Engineer: How does a nanobody grip a site where a few oily side chains sit among many charged and polar ones, which need partners if they are to give up water? The target is a nucleotide-binding protein from Thermoprotei.

Target sequence: MQRKKTLRVLFDTNFLLLPARYNLNIIEGIADLLNSPYEPVVLYSTIRELRKLAERGGKIGRFSRLALKICEKLVILNDAEIEGDVDQKIVELATKLGLIVATNDVELRRKLREKGVSVIFFREKDRRLDIEGDPYYNK

Starting binder: EVQLVESGGGVVQPGGSLRLSCVASRIDFDFYNMAWYRQTPGNQRDWLATIKNSGRTRYADSVKGRFTVSRDNAKNTVYLQMNSLRPEDTALYYCRDSLGFYWGQGTLVTVSS

Here is the predicted structure of the unmutated complex.
């Protein structure tokens, strides 16, 4: 029996900063990596975090404002009812909803992998996107 | 090359306090989350705390309420304030960047009478 669901990829804060830092098209890059169309999503809490960073001066402020522009193209998941910090919300929602998570935080990646959640990450040394886990395994 | 240098370890009595520092060089510090770990002989390094570039913090249950992580981006420095220290906090303490590529040499904390 074939799967009919579109893959969904949840982006965290540090991953959304990559396009400006490295001149990347993360949306298209992930489609290429998955060899499949997918729905890019973001938590409301992640957008709030980016807004705080966007208030700073220097590169971090500028790159965060560009990340917020990317978020205008994403589906926003409402996480207001979920307790805990943003990383806890990401783990809970990704596990419950079968989301792939795109993140460059090694501790979040470790926690997600313990729960069987596939993780997309950027290898800064090689400037390549990669994935850990089977994106079609989580039914 | 990126370097992370921890300092501030030492010997303290139970119930005492220490403040650890970790200075990062040759890194765009503002873009990285920073974390503290500790290691006892024969064990894996245990995660203790993370501070995000946004300032948001997370703590392991074993240190929540006793340890506070903070950062000073102007000094490329992350701190760990350790209060109410216990003998089981005796360990080699490390900082780490969020990508997991770089470790410091560690700073030793000994909690004993």
């Amino acid at each position: 029996m074939q799967r009919k669901k579109t893959l969904r990829v949840l982006f965290d804060t540090n991953f959304l900063l990559l396009p400006a830092r490295y001149n990347l098209n993360i949306i298209e890059g992930i489609a290429d990596l998955l060899n499949s169309p997918y729905e890019p999503v973001v938590l409301y809490s992640t957008i709030r975090e980016l807004r705080k960073l966007a208030e700073r001066g220097g590169k971090i402020g500028r790159f965060s404002r560009l990340a917020l522009k990317i978020c205008e193209k994403l589906v926003i998941l409402n996480d207001a009812e979920i307790e805990g910090d943003v990383d806890q919300k990401i783990v809970e929602l990704a596990t419950k909803l079968g989301l792939i998570v795109a993140t460059n935080d090694v501790e979040l990646r470790r926690k997600l992998r313990e729960k069987g959640v596939s993780v997309i990450f950027f290898r800064e040394k090689d400037r390549r996107l990669d994935i850990e886990g089977d994106p079609y395994y989580n039914k | 090359e990126v370097q992370l240098v921890e300092s501030g370890g030492g010997v303290v009595q139970p119930g005492g306090s220490l403040r650890l520092s970790c200075v990062a060089s040759r890194i765009d510090f503002d873009f990285y989350n920073m974390a503290w770990y500790r290691q006892t002989p024969g064990n894996q390094r245990d995660w203790l705390a993370t501070i995000k570039n946004s300032g948001r913090t997370r703590y392991a249950d074993s240190v929540k309420g006793r340890f506070t992580v903070s950062r000073d981006n102007a000094k490329n420095t992350v701190y760990l304030q350790m209060n109410s220290l216990r003998p089981e906090d005796t360990a080699l303490y490390y900082c780490r960047d969020s990508l997991g590529f770089y470790w410091g040499q560690g700073t030793l904390v000994t909690v004993s009478s």

Analyst: It has to match both shape and polarity. All structures and binding effects here are computed predictions rather than measurements. The starting binder, our first parent sequence, has no reliable placement on the target.

Engineer: Can the N53Y variant, changed in CDR2, out-bind the parent sequence?

Analyst: No, it is predicted to fall short. A small amide becomes a large aromatic ring, but neither version docks convincingly, so contacts cannot say why.

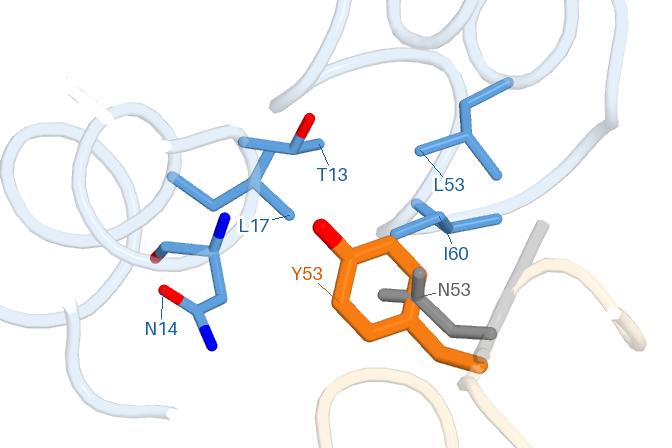
N53Y, with the old side chain gray, the new one orange, and target residues including Asn14, Leu17 and Leu53 blue. Each close-up shows one of several predicted models, with close polar atoms joined by dashes; the text follows the consensus of the predictions, so the two can differ.

Engineer: True or false: F31Y in CDR1 with G100I in CDR3 would outperform the parent sequence.

Analyst: False, the pair is expected to underperform. Both changes add bulk, but with no dependable pose and no separation of their effects, neither takes the blame.

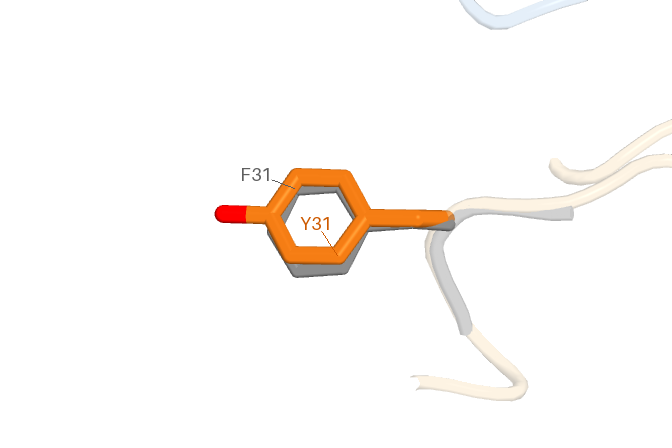
F31Y, with the old binder laid onto the new pose and no target residue close enough to draw.

Engineer: How would binding shift with S98A in CDR3?

Analyst: It is predicted not to shift, so the parent sequence stays. The binder does acquire a defined pose, with Ala98 hydrogen-bonding to target Val106, backbone to backbone. Such a bond needs no serine hydroxyl.

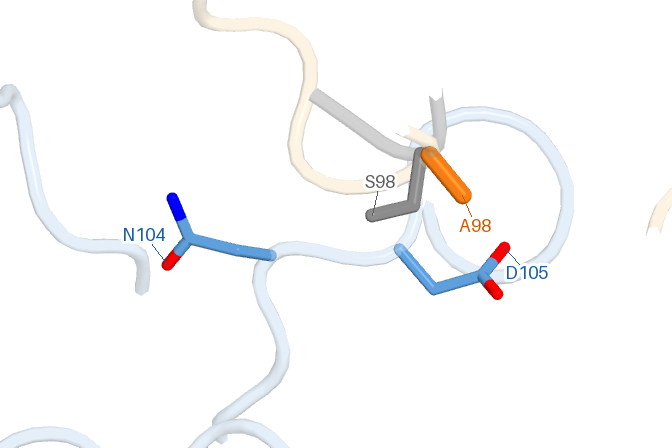
S98A beside target Asn104 and Asp105.

Engineer: Suppose L99I were present in CDR3. Would this become a poorer binder?

Analyst: No, a better one in the predictions. Where the parent sequence has no settled pose, Ile99 rests against target Asn104 and Glu124. Moving the side chain's branch nearer the backbone may improve the fit. L99I is carried forward.

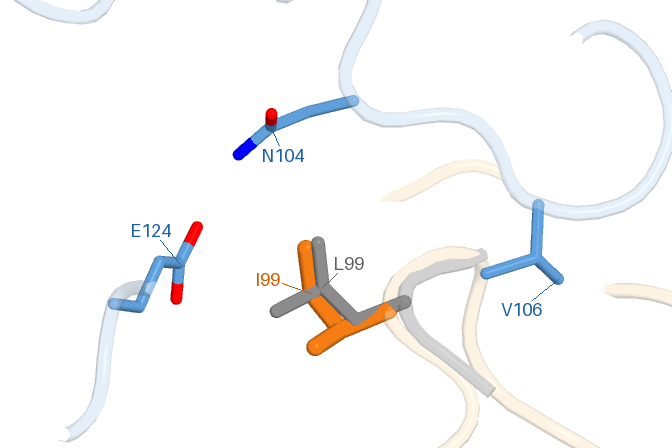
L99I among target Asn104, Val106 and Glu124.

Engineer: Can F31Y alone out-bind this new parent sequence?

Analyst: No, its predicted binding falls far short. Binder Phe31 nestles among target Leu17, Arg21, Lys59, Ile60 and Phe63, whereas the tyrosine variant has no credible pose. Those hydrophobic residues and the carbon stems of arginine and lysine may offer a hydroxyl neither room nor a partner.

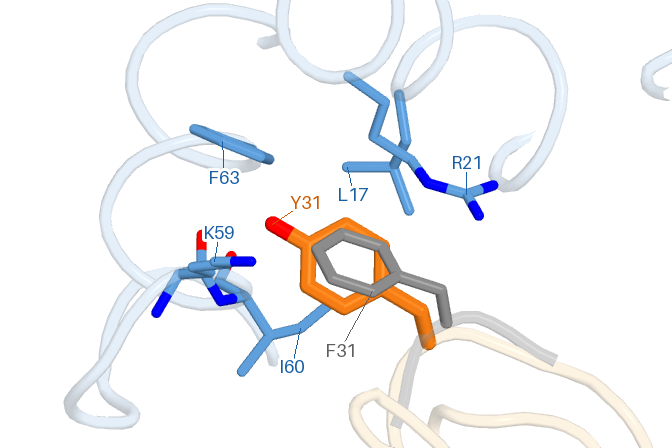
The F31Y variant laid onto the earlier pose, with target Leu17, Arg21, Lys59, Ile60 and Phe63.

Engineer: True or false: F31M with T57N in CDR2 would outperform the parent sequence.

Analyst: False, it is expected to underperform badly, and its placement becomes uncertain. Binder Thr57 only grazes target Asp85, while Phe31 fills the hydrophobic patch. Flexible methionine may replace a flat ring poorly, though neither change is isolated.

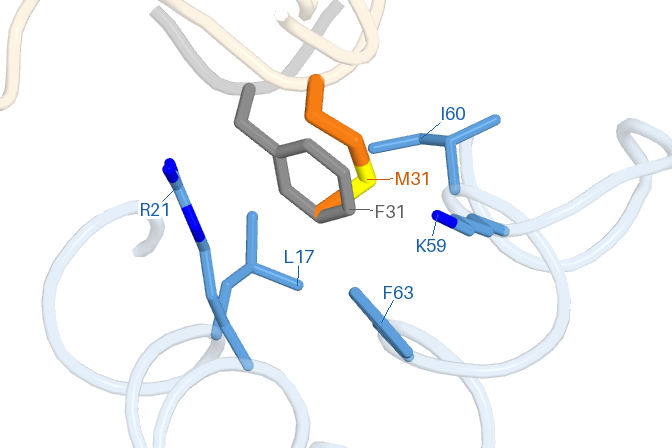
F31M against target Leu17, Arg21, Lys59, Ile60 and Phe63.

Engineer: How would binding shift if the binder took on N53Y and T57W?

Analyst: It is predicted to weaken sharply. In the parent sequence, Asn53 lies against target Leu53 and makes a backbone hydrogen bond with target Arg56. The variant has no clear pose, perhaps because the added aromatic rings crowd CDR2.

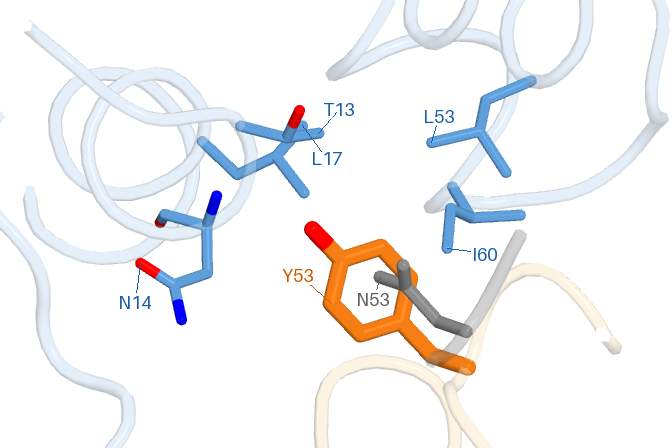
N53Y near target Asn14, Leu17, Leu53 and Ile60.

Engineer: Suppose CDR1 carried F31G and Y32F. Would the binder be poorer?

Analyst: Yes, far poorer by prediction, with no trustworthy pose. Glycine removes the ring from the hydrophobic patch. Phenylalanine removes the hydroxyl from binder Tyr32, which touches and hydrogen-bonds to target Arg21 and Glu124. Either loss could matter.

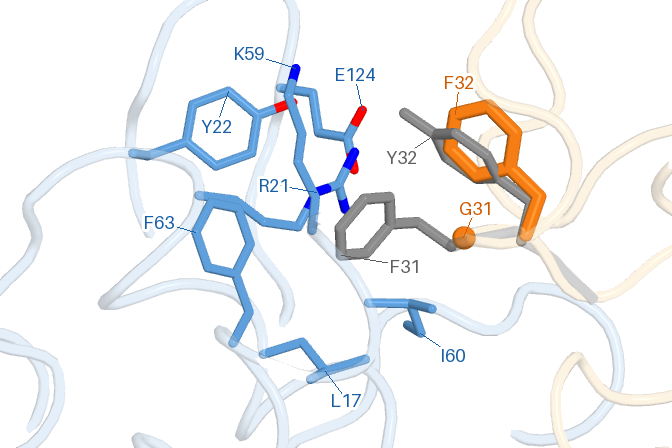
The F31G and Y32F variant laid onto the earlier pose, near target Leu17, Arg21, Phe63 and Glu124.

Engineer: Can T50V, in CDR2, out-bind the parent sequence?

Analyst: No, it is predicted to fall short. Binder Thr50 just brushes target Asp105, and valine leaves the pose unresolved. A hydroxyl may suit that acidic neighbor better than a methyl, but so faint a contact explains little.

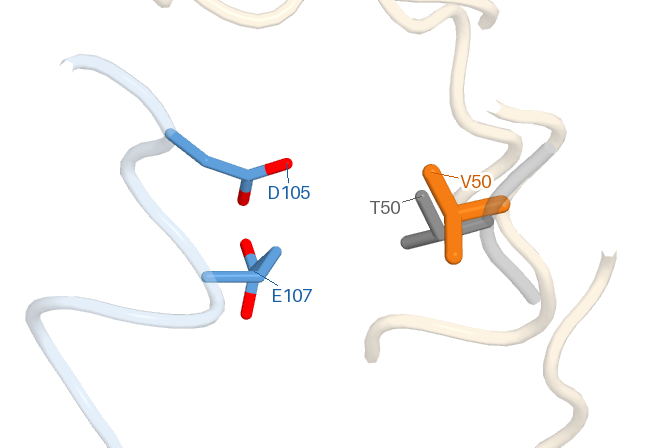
T50V beside target Asp105 and Glu107.

Engineer: True or false: G100Y would outperform the parent sequence.

Analyst: False, its computed binding is much weaker. Binder Gly100 scarcely meets target Val106, and the tyrosine variant cannot be placed reliably. The loop may need glycine's small size or its backbone freedom.

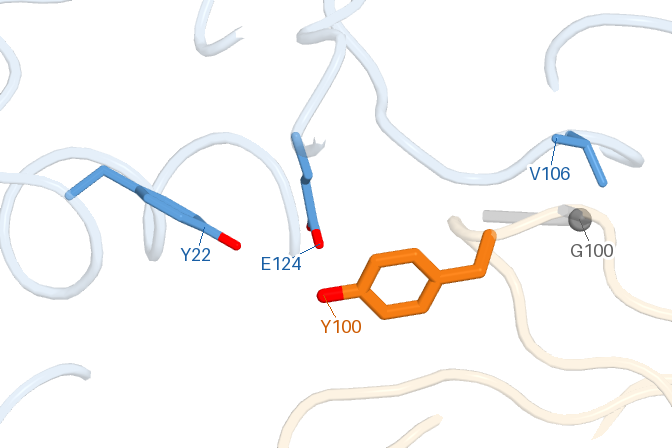
The G100Y variant laid onto the earlier pose, with target Tyr22, Val106 and Glu124.

Engineer: How would binding shift with Y32I?

Analyst: It is expected to weaken. Isoleucine can reproduce neither the ring packing nor the hydroxyl bonding that binder Tyr32 offers target Arg21 and Glu124, which plausibly explains why the pose becomes doubtful.

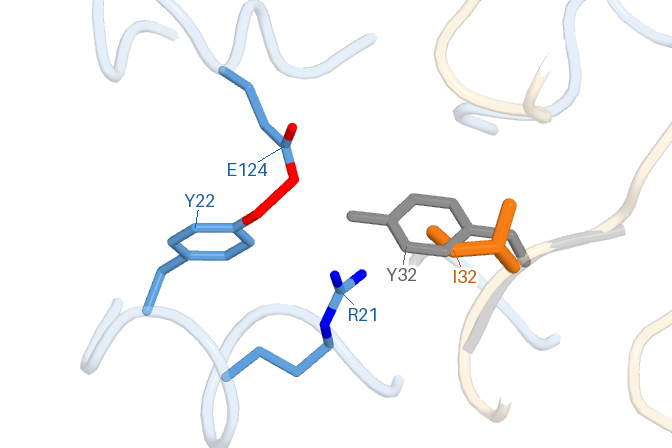
Y32I beside target Arg21, Tyr22 and Glu124.

Engineer: Suppose G100I were the only change to the parent sequence. Would binding be poorer?

Analyst: Yes, much poorer as modelled. The light touch on target Val106 gives way to an uncertain pose. Branched and aromatic replacements both fare badly, again suggesting limited room or a turn that needs glycine.

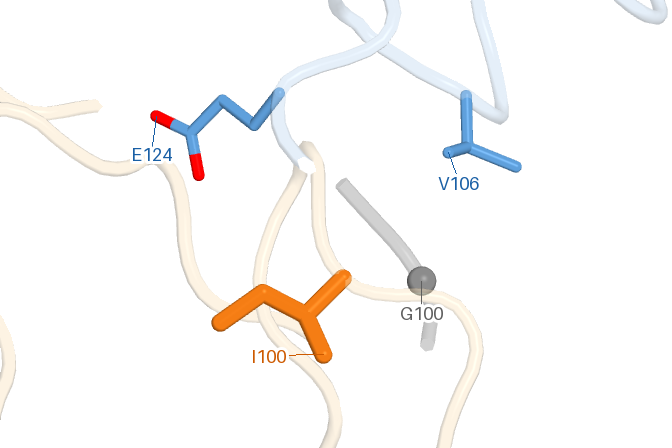
G100I near target Val106 and Glu124.

Engineer: Can the I99N variant out-bind the parent sequence?

Analyst: Yes, it can, by a wide predicted margin. Binder Asn99 still lies against target Asn104 and now hydrogen-bonds to target Glu124, which isoleucine merely touches. An amide probably suits this polar spot better than either leucine or isoleucine. Elsewhere, binder Asn33 and Asn53 gain hydrogen bonds to target Asn14, as does binder Ser54 to target Glu49. I99N joins the parent sequence.

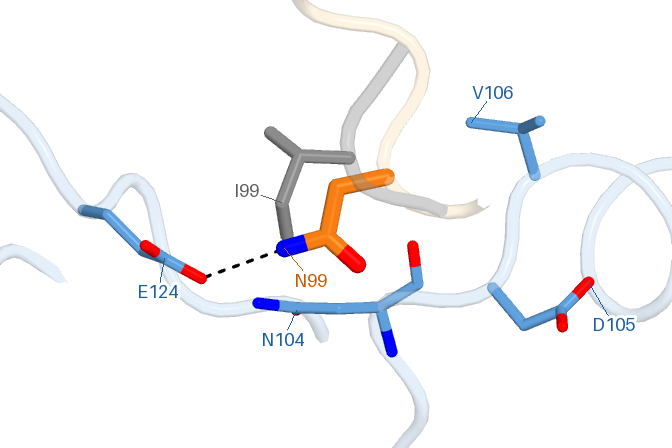
I99N among target Asn104, Asp105, Val106 and Glu124.

Engineer: True or false: S98A with F101L, both in CDR3, would outperform that parent sequence.

Analyst: True, the pair is predicted to bind better, and both are kept. Binder Ala98 retains serine's backbone bond with target Val106, and Leu101 leans on target Glu124 as phenylalanine does. Farther off, binder Lys52 gains a salt bridge to target Glu49, while binder Ser54 loses its hydrogen bond and packing there, and binder Asn33 loses its hydrogen bond to target Asp105. The interface may settle more favorably, but neither change earns the credit alone.

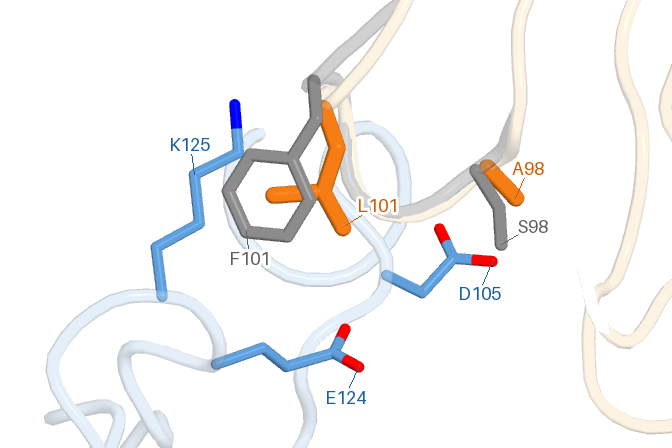
S98A and F101L with target Asp105, Glu124 and Lys125.

Engineer: How would binding shift if CDR2 took on S54Y?

Analyst: Predicted binding stays about level, so serine remains. Binder Ser54 only skims target Glu49, Leu53 and Arg56. Tyrosine presses against the first two and hydrogen-bonds to Glu49, but binder Lys52 loses its salt bridge to that glutamate. The gain and loss may cancel.

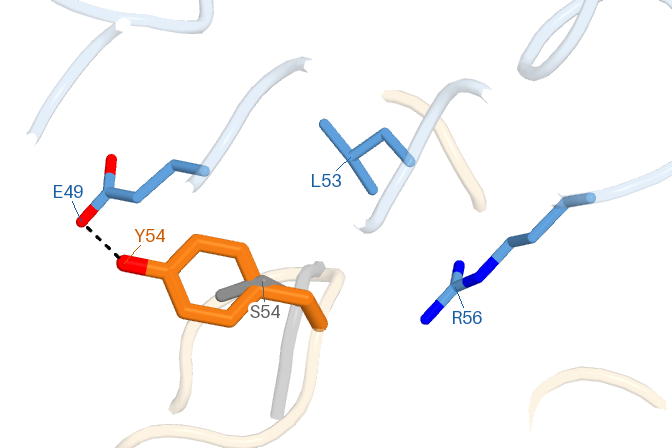
S54Y beside target Glu49, Leu53 and Arg56.

Engineer: Which design comes out best overall?

Analyst: The one carrying S98A, L99N and F101L relative to the start. Its predicted binding is far better, and its interface is modelled with confidence.

Final sequence: EVQLVESGGGVVQPGGSLRLSCVASRIDFDFYNMAWYRQTPGNQRDWLATIKNSGRTRYADSVKGRFTVSRDNAKNTVYLQMNSLRPEDTALYYCRDANGLYWGQGTLVTVSS

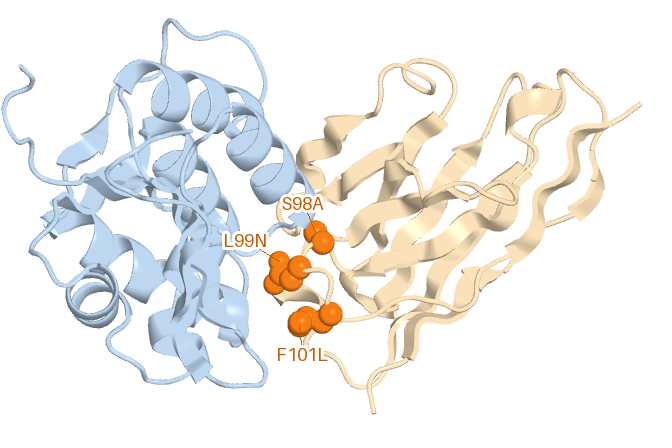
The whole final complex, with the target pale blue, the binder pale orange, and side chains that differ from the start as orange spheres.

Engineer: What does this target want from a binder?

Analyst: In CDR1, the predictions favor Phe31's plain ring against target Ile60 and Phe63, and Tyr32's hydrogen bonding to target Arg21 and Glu124. They favor small amides at binder positions 53 and 99, facing target Asn14 and Glu124 respectively, and Gly100 with the Ala98 and Leu101 pairing in CDR3.

Complementary charges surround these in the model: binder Asp28 meets target Lys59, binder Lys52 meets target Glu49 and Asp87, and binder Arg58 shares that aspartate. Framework Tyr37 and Trp47 cover target Glu107. No trial changes these binder residues, so their importance is inferred.

The predictions disfavor a hydroxyl on the binder's ring at 31, isoleucine at 32, valine at 50, tyrosine at 53 and bulk at 100. They also suggest that a new contact may gain nothing if it displaces a salt bridge.